Minibinder against DNA-deoxyinosine glycosylase (Mycoplasmatota): residue changes at the interface, variant by variant

The target is DNA-deoxyinosine glycosylase from Mycoplasmatota, possibly one domain of it, and the binder is a 65-residue minibinder.

Target sequence: MERLTHGFPPLVRTHSTILILGSFPSVKSRESAFFYMHPQNKFWRILTDVYGDDFVGADIDAKTALLFKHGLALYDVVEACAIHGSGDASIRNVVPSDLEKIMAGTGIRKIVINGAKAWQLFQKYDAAYLAIAVPLPSTSPANAAMPYDTLLERWKQALSID

Starting binder, the first baseline: MNFTKDELRIIYPALIALKDFLQRQAKYVEKHAGDTDEGSFLHDSLSDNAQNAEFAAQDVLRALQ

The structures and binding effects discussed here are all computed predictions; none has been measured.

The first variant makes three changes on binder helix 2: F41Y, D48S and N52S. In the baseline, F41 lies against target P141 and A142, D48 sits against target N143, and N52 hydrogen-bonds to N143 while touching M146. The variant is inferior by the score, so the baseline stays. Y41 keeps both of its neighbors and adds a hydrogen bond to the backbone of P141, and S48 still meets N143. S52, however, is left with only marginal contact to N143 and M146. Elsewhere, binder E30 gains a salt bridge with target K117, while Q51 loses its hydrogen bond to the backbone of A116. One plausible cause is that serine is too short to replace N52, but the three changes were not separated.

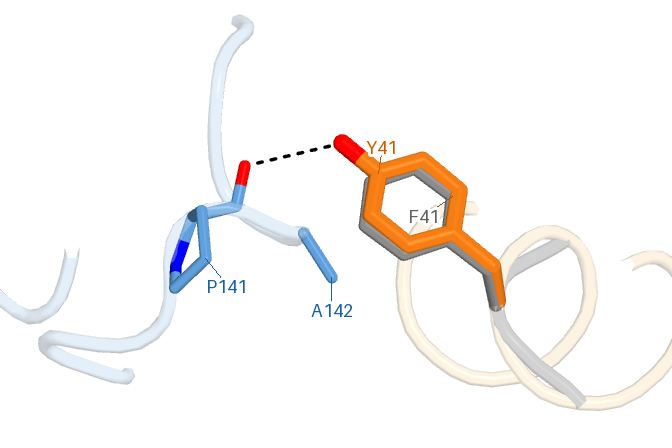
F41Y beside target P141 and A142, with the old side chain in gray, the new one in orange and the target's residues in blue. Here and below, any dashes link polar atoms that lie close in one sampled model; the discussion ignores those that don't recur across predictions.

Next come F41E, S45R and F55I together. F41 is the aromatic contact to target P141 and A142. S45 hydrogen-bonds to the backbone of A142 through its side chain, and F55 covers target P135, L136, P137 and R154. This variant underperforms in silico by a wide margin, and the baseline is kept. The model no longer places any of the three new side chains with confidence, so there are no new contacts to read. A charged glutamate in place of F41 probably suits the apolar P141 and A142 poorly, though the blame can't be divided among the three.

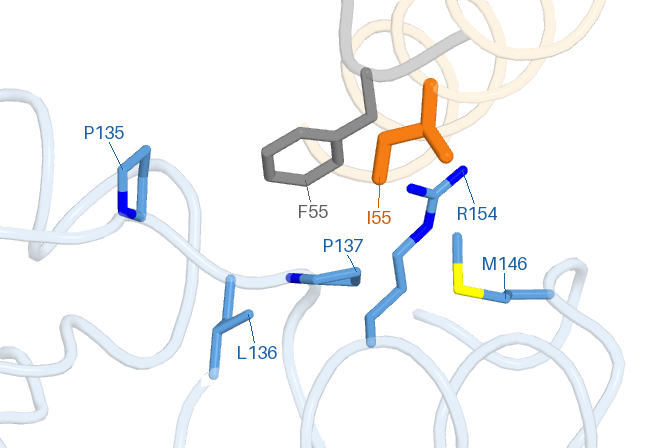
F55I near target P135, L136, P137, M146 and R154.

F55L is a single change at that same aromatic position, where F55 spans target P135, L136, P137 and R154. It is expected to reduce affinity, and F55 remains in the baseline. L55 still touches P137 but loses the other three residues, and Q51 drops its hydrogen bond to the backbone of A116. The likely reason is size and shape: leucine is smaller than phenylalanine and has no flat ring to lay across this surface.

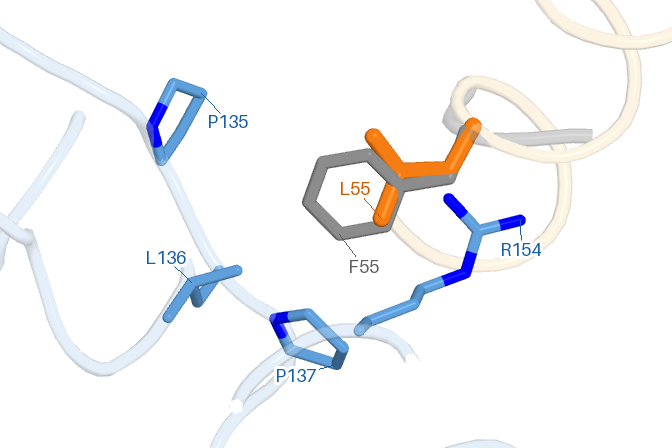
F55L near target P135, L136, P137 and R154.

Now D44E is paired with A56V. D44 uses its side chain to hydrogen-bond to the backbone of target D88 and A89, even though D88 carries the same negative charge. A56 only just reaches target R154. The pair is superior by the score and becomes the new baseline. E44 gives up those backbone hydrogen bonds, bonds to target S140 instead and rests on A142, still close to D88. V56 is as marginal to R154 as A56 was. Glutamate's extra length may be what brings S140 within reach, but the two changes were made together.

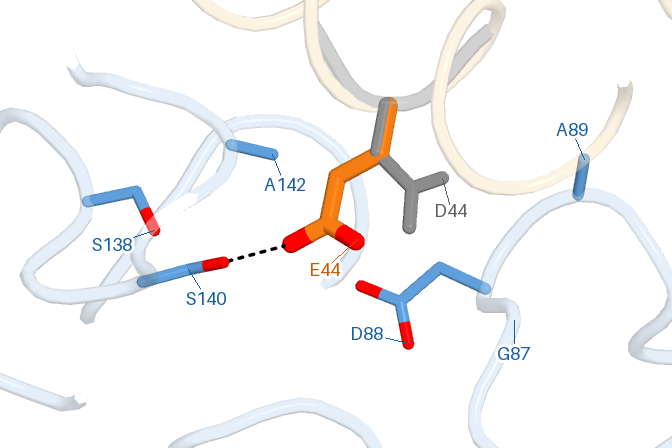
D44E near target G87, D88, A89, S138, S140 and A142.

S47D is tried alone. S47 sits at the edge of the contact, just grazing target A116. The predicted affinity is essentially unchanged, so the baseline stands. D47 picks up a hydrogen bond to target Q120. A polar contact at the rim may gain little if both partners could bond to water instead.

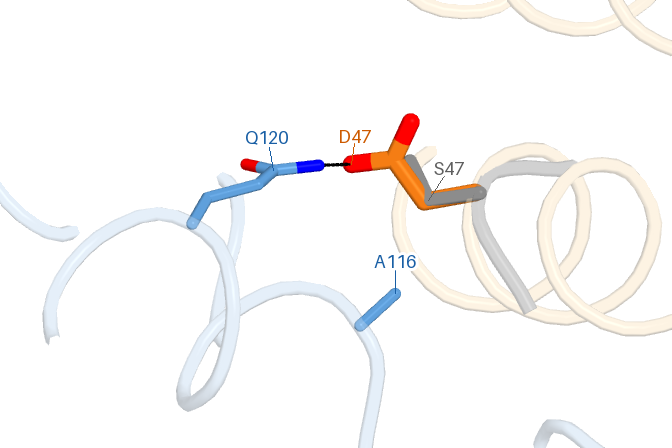
S47D near target A116 and Q120.

The following variant carries G34T, S40L and N49L. S40 rests on target G87, while G34 has slight contact with A89 and S90, and N49 with N143 and A145. The result is far inferior by the score, and all three changes are dropped. L40 now leans on A89 instead of G87, T34 stays near A89, and L49 stays near A145. D48 even gains a hydrogen bond to the backbone of N143, though S45 no longer packs against A142. These modest shifts do not explain so large a drop, and nothing here shows which change is responsible.

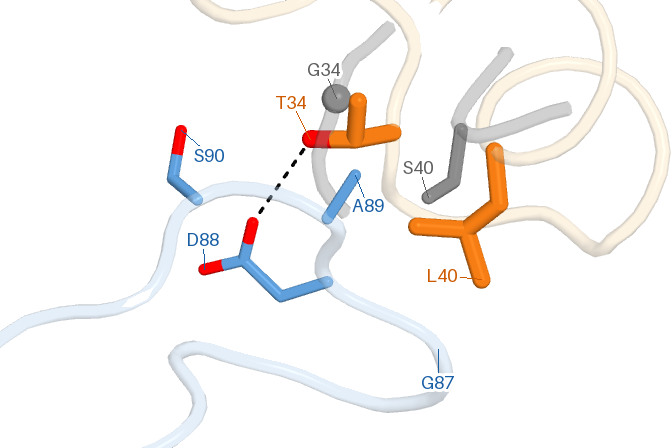
S40L and G34T near target G87, D88, A89 and S90.

D48R is a single change that swaps a short acid for a long base where D48 meets target N143. It is expected to reduce affinity strongly, and D48 is retained. No reliable placement for R48 comes out of the model. The charge reversal, the added length or both could be at fault.

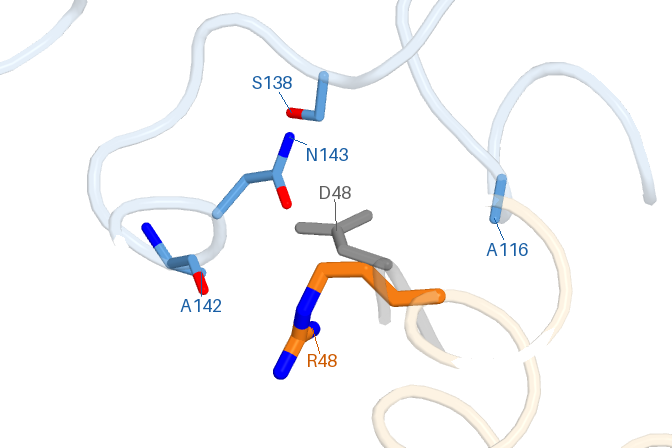
D48R near target A116, S138, A142 and N143.

F55I, seen earlier in a group, is now tested alone against the same F55 contacts: target P135, L136, P137 and R154. It underperforms in silico by a large margin, more severely than F55L did, and the baseline does not move. I55 keeps P137 and R154 but loses P135 and L136. As with leucine, the probable cause is the loss of the broad aromatic ring. The contacts do not say why isoleucine fares worse than leucine, since it keeps one more of them.

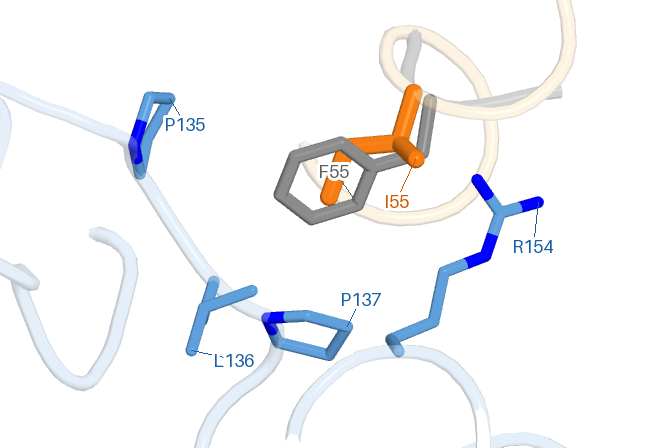
F55I near target P135, L136, P137 and R154.

G34P and E44N are combined next. G34 is a loop residue with faint contact to target A89 and S90. E44 hydrogen-bonds to target S140 and packs against A142, with D88 close by. The variant is far inferior by the score and is not carried forward. P34 settles onto A89, but N44 loses the S140 hydrogen bond and only skims D88 and A142. Asparagine is shorter than glutamate, which may explain the lost bond, although proline's effect on the loop cannot be ruled out.

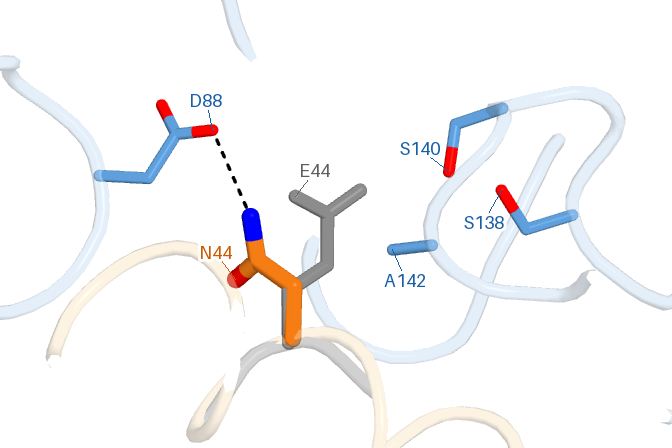
E44N near target D88, S138, S140 and A142.

D35E comes with V56A, which returns position 56 to its original alanine. In the baseline, D35 hydrogen-bonds to target H84 through its own backbone, and V56 has slight contact with R154. There is no real change in predicted affinity, so the baseline is kept. E35 bonds to H84 with its side chain and packs against it, A56 touches nothing steadily, and D48 gains a hydrogen bond to the backbone of target A116. Keeping a link to H84 by another route may be why little is lost.

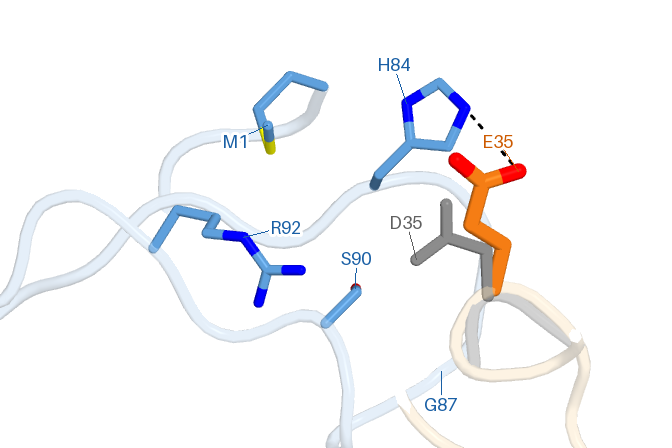
D35E near target M1, H84, G87, S90 and R92.

S45D changes one residue, the small serine whose side chain hydrogen-bonds to the backbone of target A142 and which also packs on that alanine. It is expected to reduce affinity sharply, and S45 stays. The model offers no dependable position for D45. Aspartate is larger than serine and adds a negative charge, and either could disturb a close contact with A142.

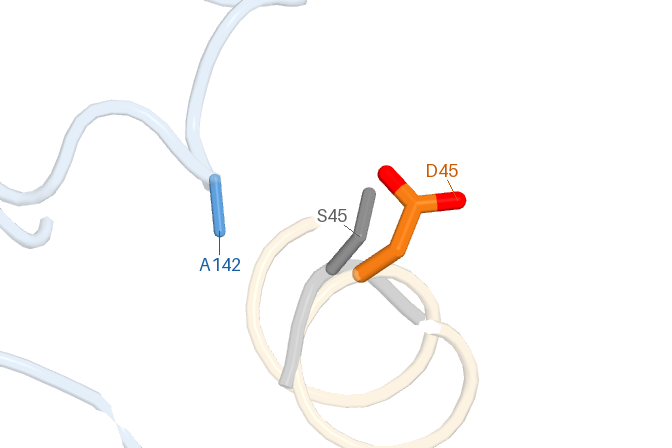
S45D near target A142.

D48E lengthens the acid at position 48 by one carbon, starting from a D48 that touches only target N143. This variant outperforms the baseline in silico and replaces it. E48 now contacts target G115, A116, S138 and N143, and its side chain hydrogen-bonds to the backbone of A116. Q51 gives up its own bond to that same backbone. The added reach, with the charge unchanged, is the likely benefit.

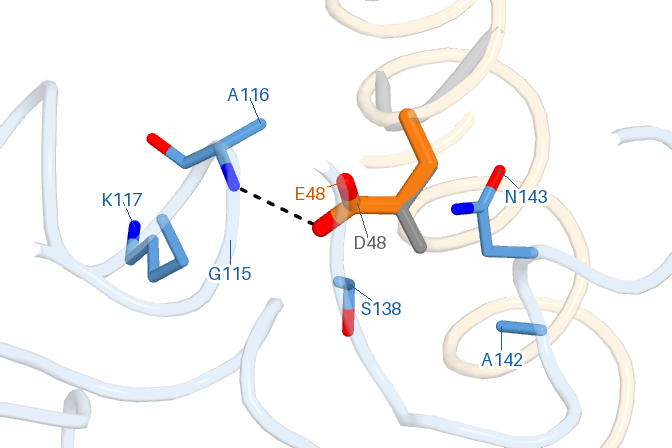
D48E near target G115, A116, K117, S138, A142 and N143.

E44D and E48Y are then made together. E44 holds target S140 and A142, while E48 has the contacts just described. The variant is far inferior by the score, so both glutamates remain. D44 goes back to a side-chain hydrogen bond with the backbone of D88. Y48 bonds to D88 and touches G115, A116, S138, S140, A142 and N143. D37 gains a hydrogen bond to target H84 and Q51 one to the backbone of A116, while S45 stops packing on A142. On paper this interface looks richer, so the contacts do not explain the drop.

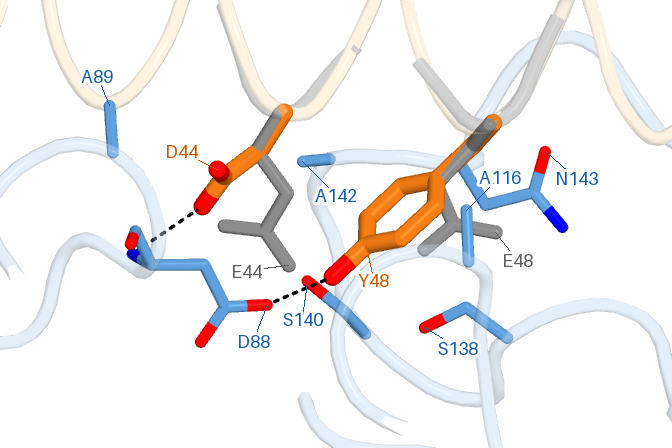
E48Y and E44D near target D88, A89, A116, S138, S140, A142 and N143.

Another trio is D37E, E44Q and F55L. D37 hydrogen-bonds to target S86, E44 to S140, and F55 covers P135, L136, P137 and R154. The combination is expected to reduce affinity, and the baseline holds. E37 has no steady contact with the target. Q44 keeps both S140 and A142, and L55 is again left with P137 alone. Q51 gains a hydrogen bond to the backbone of L136, but D35 loses its backbone bond to H84. The smaller L55 probably contributes, since F55L was also unfavorable alone, but the share of each change is unknown.

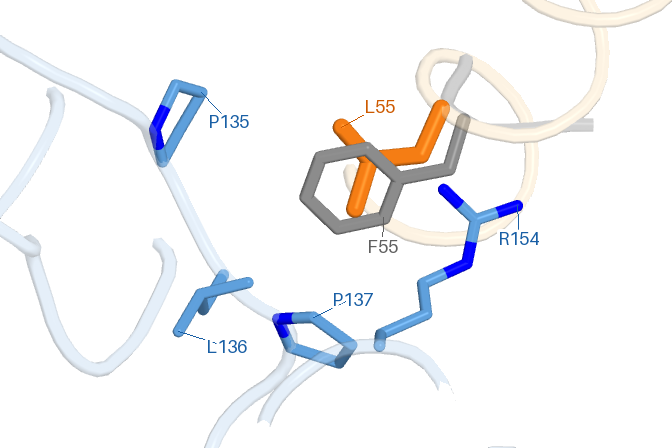
F55L near target P135, L136, P137 and R154.

The next variant joins E44R, F55L and D59G. Besides the E44 and F55 contacts already described, the baseline has a salt bridge between binder D59 and target R154. In silico this variant underperforms badly and is set aside. None of the three new residues is placed with confidence. Glycine has no side chain with which to pair with R154, which may be part of the problem, but the changes were not tested apart.

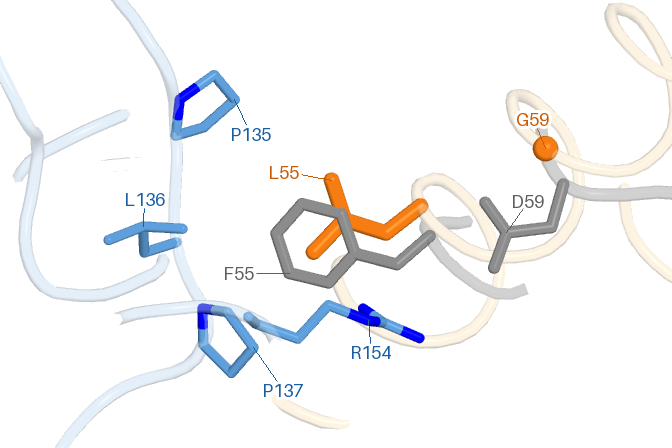
F55L and D59G near target P135, L136, P137 and R154.

H43V, E44D and S47D are made together. H43 packs against target A89, E44 bonds to S140 and rests on A142, and S47 grazes A116. The variant is superior by the score and becomes the baseline. V43 still packs on A89, D44 again hydrogen-bonds to the backbone of D88 and A89, and D47 remains marginal to A116. D37 gains a hydrogen bond to H84 as D35 loses its own, and E48 adds A142 as S45 stops packing there. An apolar valine may suit A89 better than histidine, but the gain belongs to the three changes jointly.

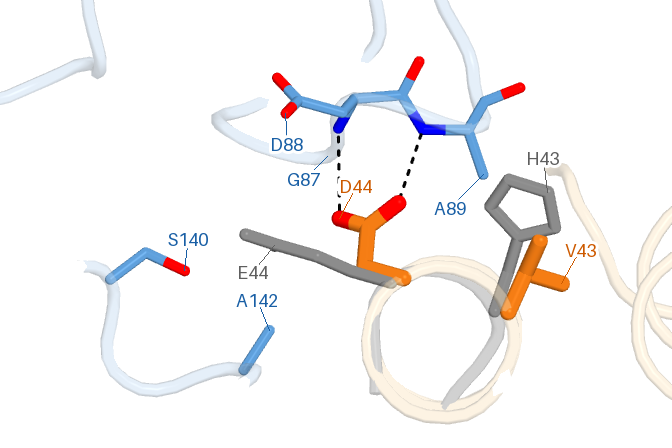
E44D and H43V near target G87, D88, A89, S140 and A142.

This last variant is the best design overall, and its predicted affinity is far better than the starting binder's. It differs from the start by H43V, S47D, D48E and A56V; position 44 has returned to its original aspartate.

Final binder: MNFTKDELRIIYPALIALKDFLQRQAKYVEKHAGDTDEGSFLVDSLDENAQNAEFVAQDVLRALQ

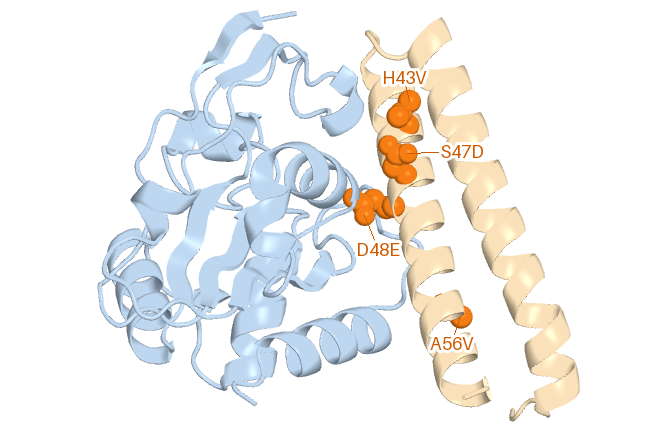
The whole final complex, with the target in pale blue, the binder in pale orange and the side chains that differ from the start as orange spheres.

What does this target want from a binder? The predictions favor a helix that puts a phenylalanine at 55, over target P135, L136, P137 and R154. Leucine and isoleucine each lose ground there when tested alone. They also favor glutamate at 48, long enough to reach A116 and its neighbors: it beats aspartate in a direct comparison, while arginine fails alone. Tyrosine and serine at 48 appear only in losing combinations. Position 45 should stay small and polar next to A142, since aspartate alone is strongly unfavorable.

Other lessons are less certain because changes came together. At 44, both aspartate and glutamate occur in improved designs despite the nearby negative charge of D88, whereas asparagine, glutamine and arginine occur only in losing groups. Phenylalanine at 41, asparagine at 52 and aspartate at 59 are worth keeping for their contacts with P141 and A142, with N143 and M146, and with R154. Valine at 43 against A89 is promising but was never isolated. Positions 47 and 56 look tolerant of the changes tried.

What the predictions advise against is trimming the aromatic at 55, putting a positive charge at 48, or enlarging the serine at 45 to an acid. They also caution against counting contacts as a guide: tyrosine at 48 came with plenty of them, in a variant that still scored far worse.